# Reading side-chain swaps in a minibinder for a PadR family regulator

The starting design is an 87-residue minibinder that lays two helices against a PadR family transcriptional regulator from Candidatus Aminicenantes bacterium.

Target sequence: MDRILTRAEEFLLLAVLKLGDNAYPVSIFDEIGKATGSSWTLGAIYFPLQRLEEKGLLTSVLGDPTSERGGKSRRYYRITGSGLEALSAARRAQDNMWHGVEWARTK

Starting design: SGLSAAEQVKALKHRAAVRMAAAIERRRAENGGTLSLETLDEYMDAFHAAEWDLLEAERRHDAGEISREEAARLMFEPTDRFVRSLQ

Binder helix 1 rests on target T41, L42 and F47. Helix 2 runs from target V26 and F29, past Y46, to L62, P65 and the basic stretch from K72 to R75. Every structure here is computed, and every verdict on binding is a prediction from a modelled interface, not a measurement.

Each trial makes a swap in the binder and compares the result with the parent sequence, the best design so far. Only a swap that improves on the parent is carried forward.

## Trial 1

Problem: Would F to L at position 47 hurt the binder's grip?

Solution: Yes, predicted binding weakens. Binder F47, on helix 2, lies against target Y46. Leucine keeps that contact but may fit less well than an aromatic ring. Nearby contacts also shift, with binder M44 gaining target Y46 and binder H48 losing it.

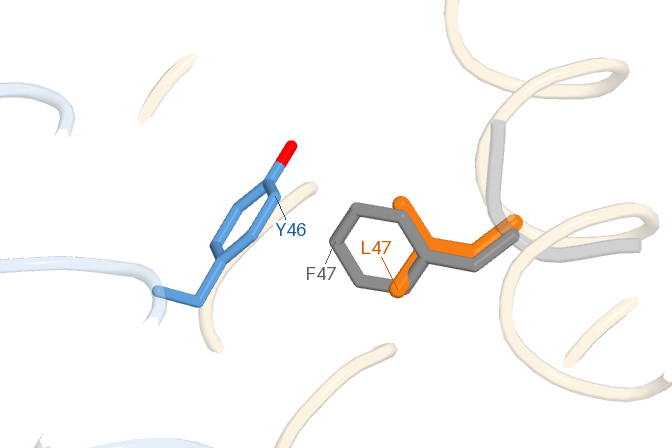
F to L at position 47, with the old side chain gray, the new one orange and target Y46 blue. Throughout, dashed lines are the polar contacts of just the one model drawn; the text goes by what most predictions agree on, which may be fewer bonds.

## Trial 2

Problem: Is binding lost with I to L at position 24?

Solution: Yes, modelled binding declines. Both side chains reach from helix 1 to target L42, and binder R28 even gains target F29, so the contacts leave the decline unexplained.

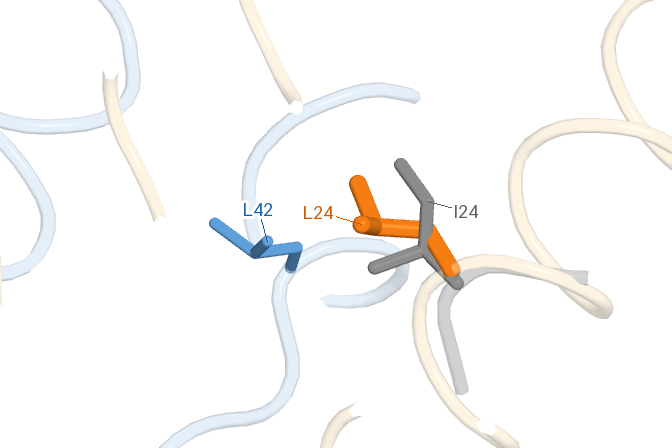
I to L at position 24, beside target L42.

## Trial 3

Problem: What does E to D at position 51 do to affinity?

Solution: It lowers predicted affinity. On helix 2, binder E51 hydrogen-bonds to target Y46, touches L62 and forms a salt bridge with R75. Aspartate keeps only the hydrogen bond, probably because it is one carbon shorter.

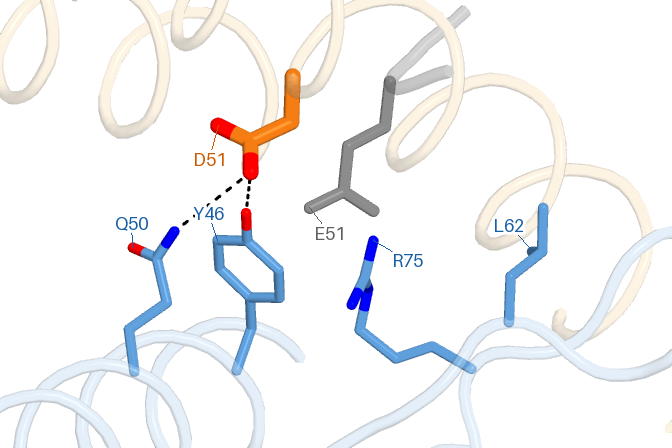
E to D at position 51, with target Y46, Q50, L62 and R75.

## Trial 4

Problem: Is F to P at position 47 bad news for binding?

Solution: Yes, the prediction is far worse. The ring that met target Y46 is gone, and no reliable bound arrangement emerges. Proline lacks a backbone amide hydrogen and probably disrupts helix 2.

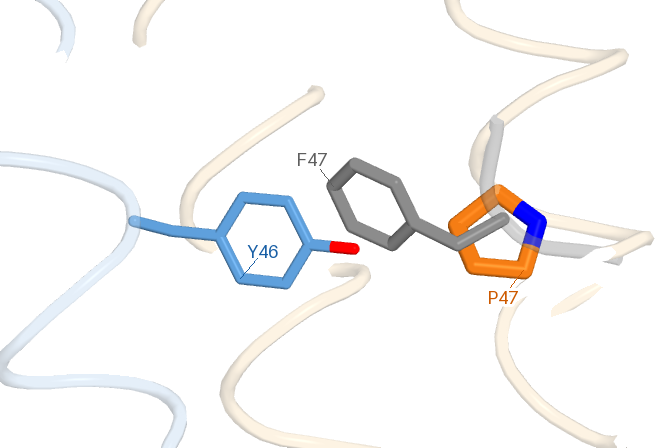
F to P at position 47, beside target Y46.

## Trial 5

Problem: How does L to A at position 37 affect binding?

Solution: It severely impairs predicted binding. Binder L37, on helix 2, sits against target F29 and D30, whereas the alanine variant cannot be placed with confidence. A methyl group seems too small for this patch.

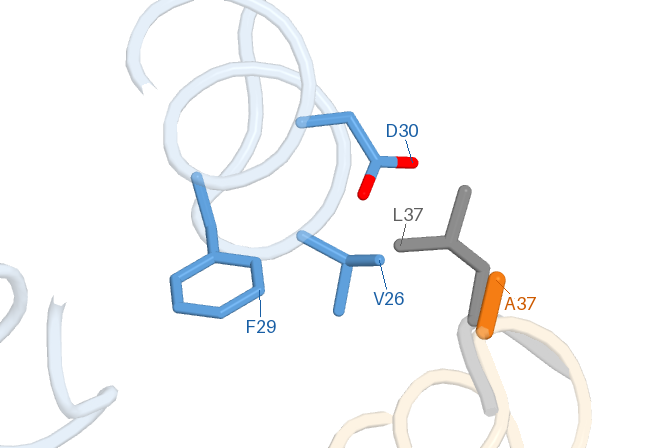
L to A at position 37, with target V26, F29 and D30.

## Trial 6

Problem: Would D to L at position 53 hurt the binder's grip?

Solution: No, predicted binding improves greatly. Neither residue makes steady contact with the target. Elsewhere, binder A17, L37 and H48 gain target Y46, V26 and R75 respectively, while other contacts lapse, including binder A21 with target F47.

The contacts offer no direct explanation, but leucine favors helices more than aspartate does and may steady helix 2. L53 joins the parent sequence.

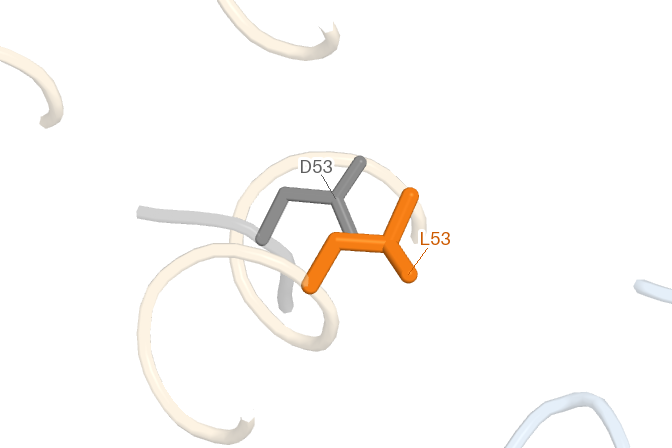
D to L at position 53, with no target residue close enough to draw.

## Trial 7

Problem: Is binding lost with L to M at position 55?

Solution: No, it is predicted to be preserved. Either hydrophobic side chain only grazes target L62 and R75 from helix 2, so little changes. The parent keeps L55.

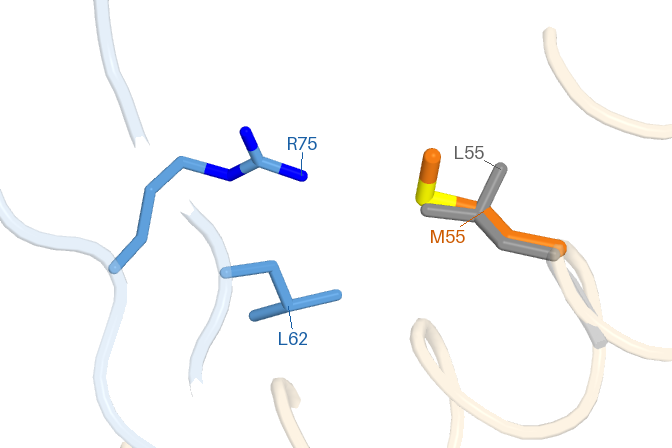
L to M at position 55, near target L62 and R75.

## Trial 8

Problem: What does E to Y at position 51 do to affinity?

Solution: It sharply lowers expected affinity. Glutamate lies against target L62 and pairs with R75, while tyrosine yields no trustworthy complex. A bulky, neutral ring cannot supply that salt bridge, which may account for the drop.

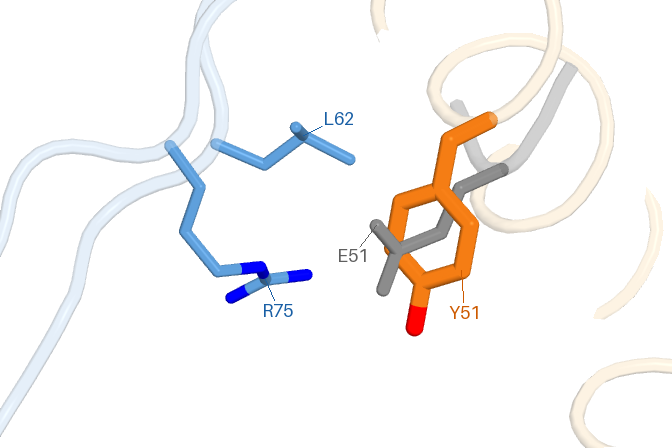
E to Y at position 51, overlaid on the parent's pose, with target L62 and R75.

## Trial 9

Problem: Is D to P at position 41 bad news for binding?

Solution: Yes, predicted binding is far weaker. Binder D41 forms a salt bridge with target R74, and the variant has no dependable placement. Proline removes the charge and may distort helix 2, effects this trial cannot separate.

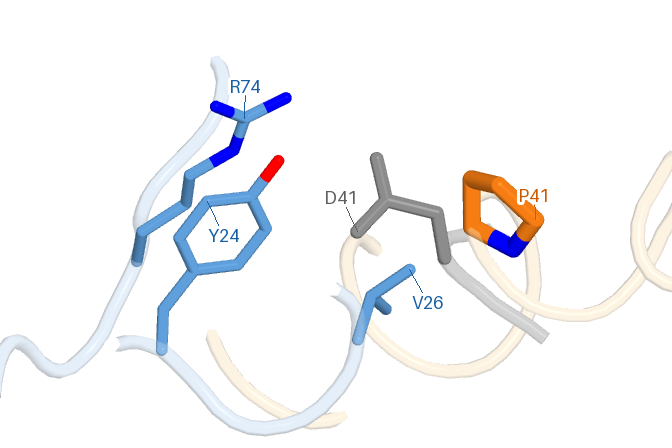
D to P at position 41, with target Y24, V26 and R74.

## Trial 10

Problem: How does L to F at position 37 affect binding?

Solution: It greatly impairs modelled binding. Leucine touches target V26, F29 and D30, while phenylalanine trades F29 for target Y24. Since alanine also fares poorly, this site appears to need a particular size and shape as well as hydrophobicity.

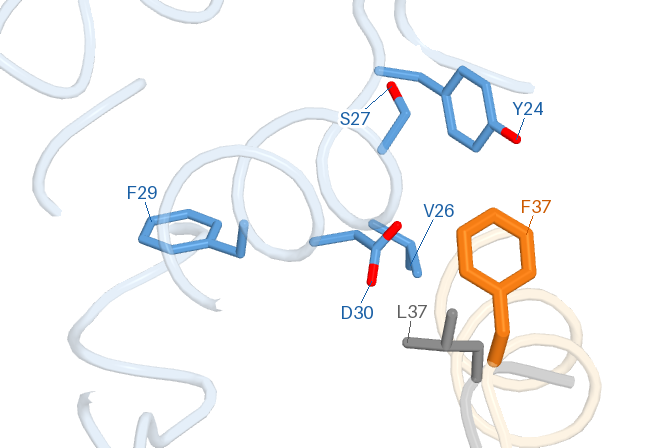
L to F at position 37, with target Y24, V26, F29 and D30.

## Trial 11

Problem: Would D to K at position 45 hurt the binder's grip?

Solution: No, binding is expected to hold steady. On helix 2, aspartate rests against target K72, and lysine against target R74. Like charges come close, but flexibility and surrounding water may soften the repulsion. The parent keeps D45.

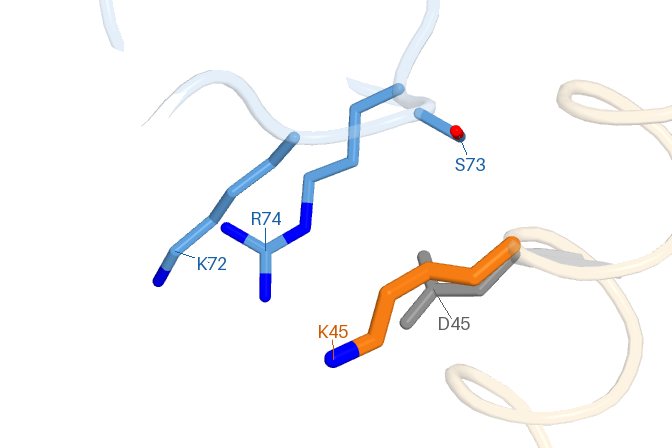
D to K at position 45, with target K72, S73 and R74.

## Trial 12

Problem: Is binding lost with A to Y at position 49?

Solution: No, computed binding stays about the same. In the parent, this helix 2 alanine just brushes target G71 and S73. Tyrosine reaches target P65, and binder W52 gains target T66, yet the added loop contact brings no clear benefit. The parent keeps A49.

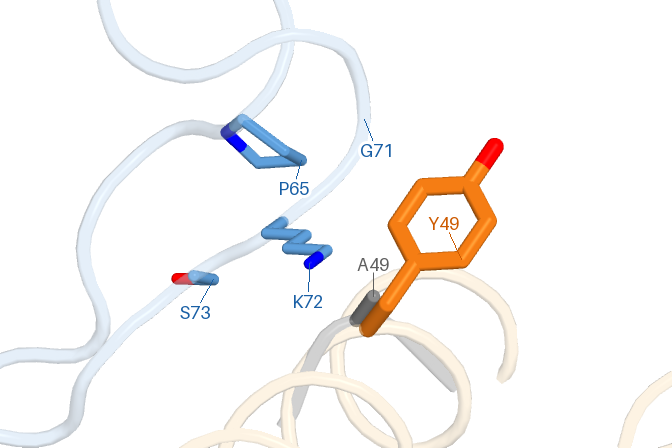
A to Y at position 49, with target P65, G71, K72 and S73.

## Trial 13

Problem: What does H to K at position 48 do to affinity?

Solution: It lowers predicted affinity steeply. Binder H48, on helix 2, nestles among target P25, L62, S73, R74 and R75. Lysine gives up that packing and puts a positive charge near R75, which loses its salt bridge to binder E51. Both poorer fit and repulsion may contribute.

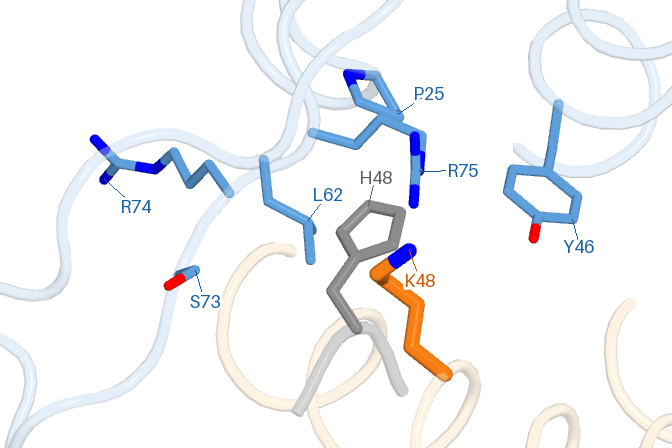
H to K at position 48, with target P25, Y46, L62, S73, R74 and R75.

## Trial 14

Problem: Is E to A at position 51 bad news for binding?

Solution: Yes, the prediction is far worse, with no convincing bound pose. Alanine lacks the length and charge that glutamate brings to target L62 and R75. Together with aspartate and tyrosine, it suggests that both properties matter.

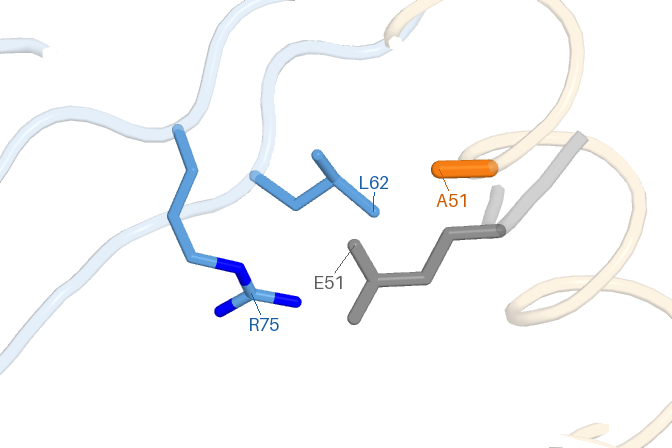
E to A at position 51, overlaid on the parent's pose, with target L62 and R75.

## Trial 15

Problem: How does E to Q at position 25 affect binding?

Solution: It strongly impairs predicted binding. Binder E25, on helix 1, leans on target T41, while the similarly sized but neutral glutamine only skims T41 and L42. Binder D41 and D45 gain polar contacts with target K72 and S73 respectively, so the contacts do not readily explain so large a drop.

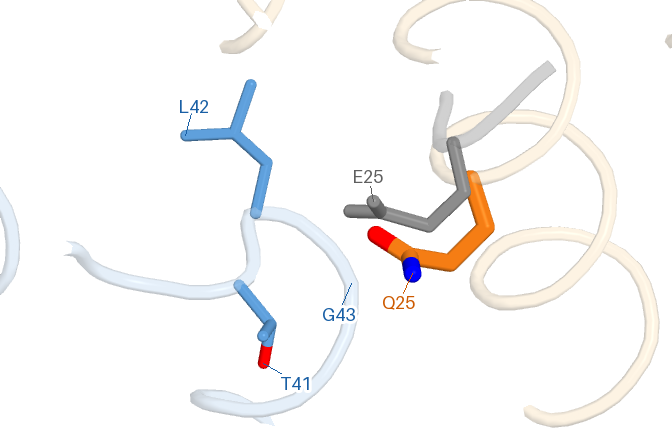
E to Q at position 25, with target T41, L42 and G43.

## Trial 16

Problem: Would H to L at position 48 hurt the binder's grip?

Solution: Yes, modelled binding weakens greatly. Leucine touches target Y46 in place of histidine's pocket between P25, L62 and the basic stretch. Binder E51 again loses its salt bridge to target R75. Because neutral leucine suffers as lysine does, losing the polar ring's fit is the likelier shared cause.

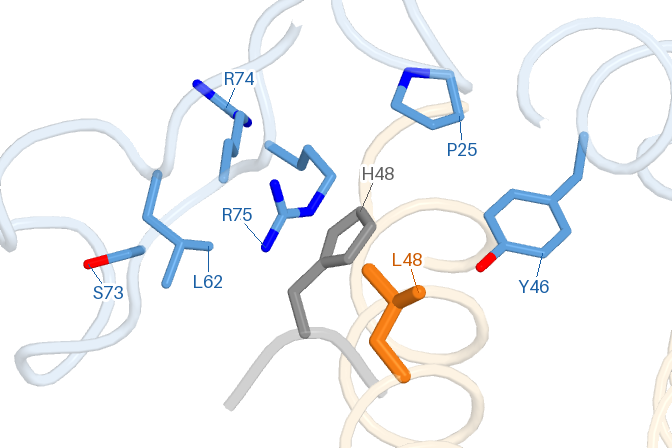
H to L at position 48, with target P25, Y46, L62, S73, R74 and R75.

## Trial 17

Problem: Is binding lost with A to L at position 17?

Solution: Yes, predicted binding declines. Both residues meet target Y46 and F47, but binder I24 loses target L42. The larger side chain reaches no new partner and may nudge helix 1 out of place.

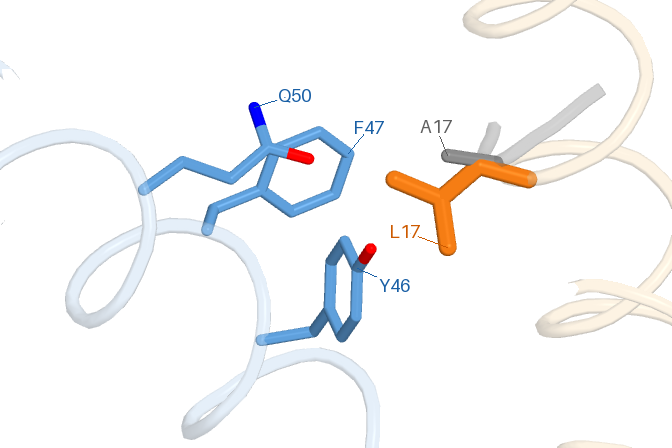
A to L at position 17, with target Y46, F47 and Q50.

## Trial 18

Problem: What does A to F at position 21 do to affinity?

Solution: It raises predicted affinity. From helix 1, alanine scarcely reaches target G43 and F47, whereas phenylalanine spreads across L42, G43, Y46 and F47. The ring probably fills space over the glycine, outweighing the contacts that binder V18 and I24 lose. Binder D45 also gains a backbone hydrogen bond with target S73. F21 is carried forward.

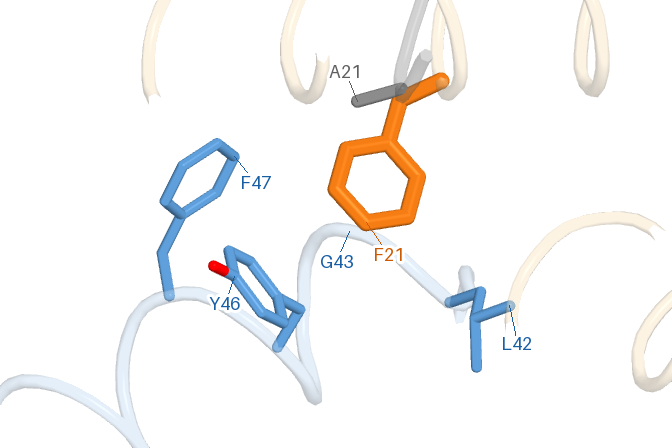
A to F at position 21, with target L42, G43, Y46 and F47.

## What this target wants

The best design combines D to L at position 53 with A to F at position 21. It is predicted to bind far better than the starting design, through a confidently modelled interface.

Final design: SGLSAAEQVKALKHRAAVRMFAAIERRRAENGGTLSLETLDEYMDAFHAAEWLLLEAERRHDAGEISREEAARLMFEPTDRFVRSLQ

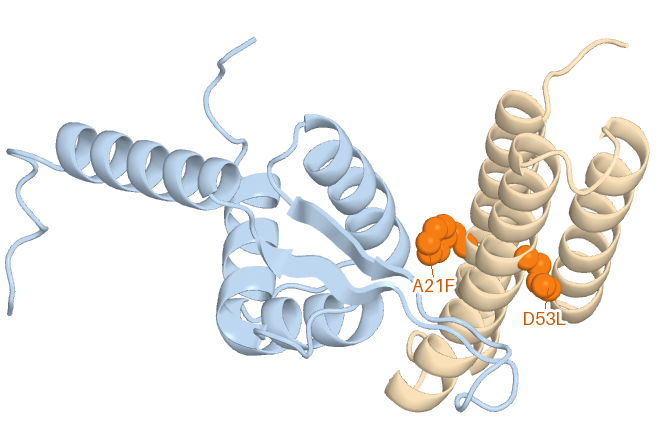
The final complex, with the target pale blue, the binder pale orange and side chains that differ from the start as orange spheres.

On binder helix 2, the predictions favor a medium-sized leucine at 37 against target V26 and F29, an aromatic ring at 47 against target Y46, histidine's polar ring at 48, and a long acidic side chain at 51 for target R75. Binder D41 pairs with target R74, though it is compared only with proline. Binder L40, M44 and W52 add hydrophobic packing that these trials do not test. Away from the target, leucine is favored over aspartate at 53.

On helix 1, the predictions favor a small residue at 17, phenylalanine at 21 and glutamate at 25. Isoleucine beats leucine at 24, at least before F21 is present.

Binder positions 45, 49 and 55 tolerate the swaps tried. The predictions argue against putting proline in helix 2, resizing L37, enlarging A17, replacing the rings of binder F47 and H48, shortening E51, or removing the charge from E25 or E51.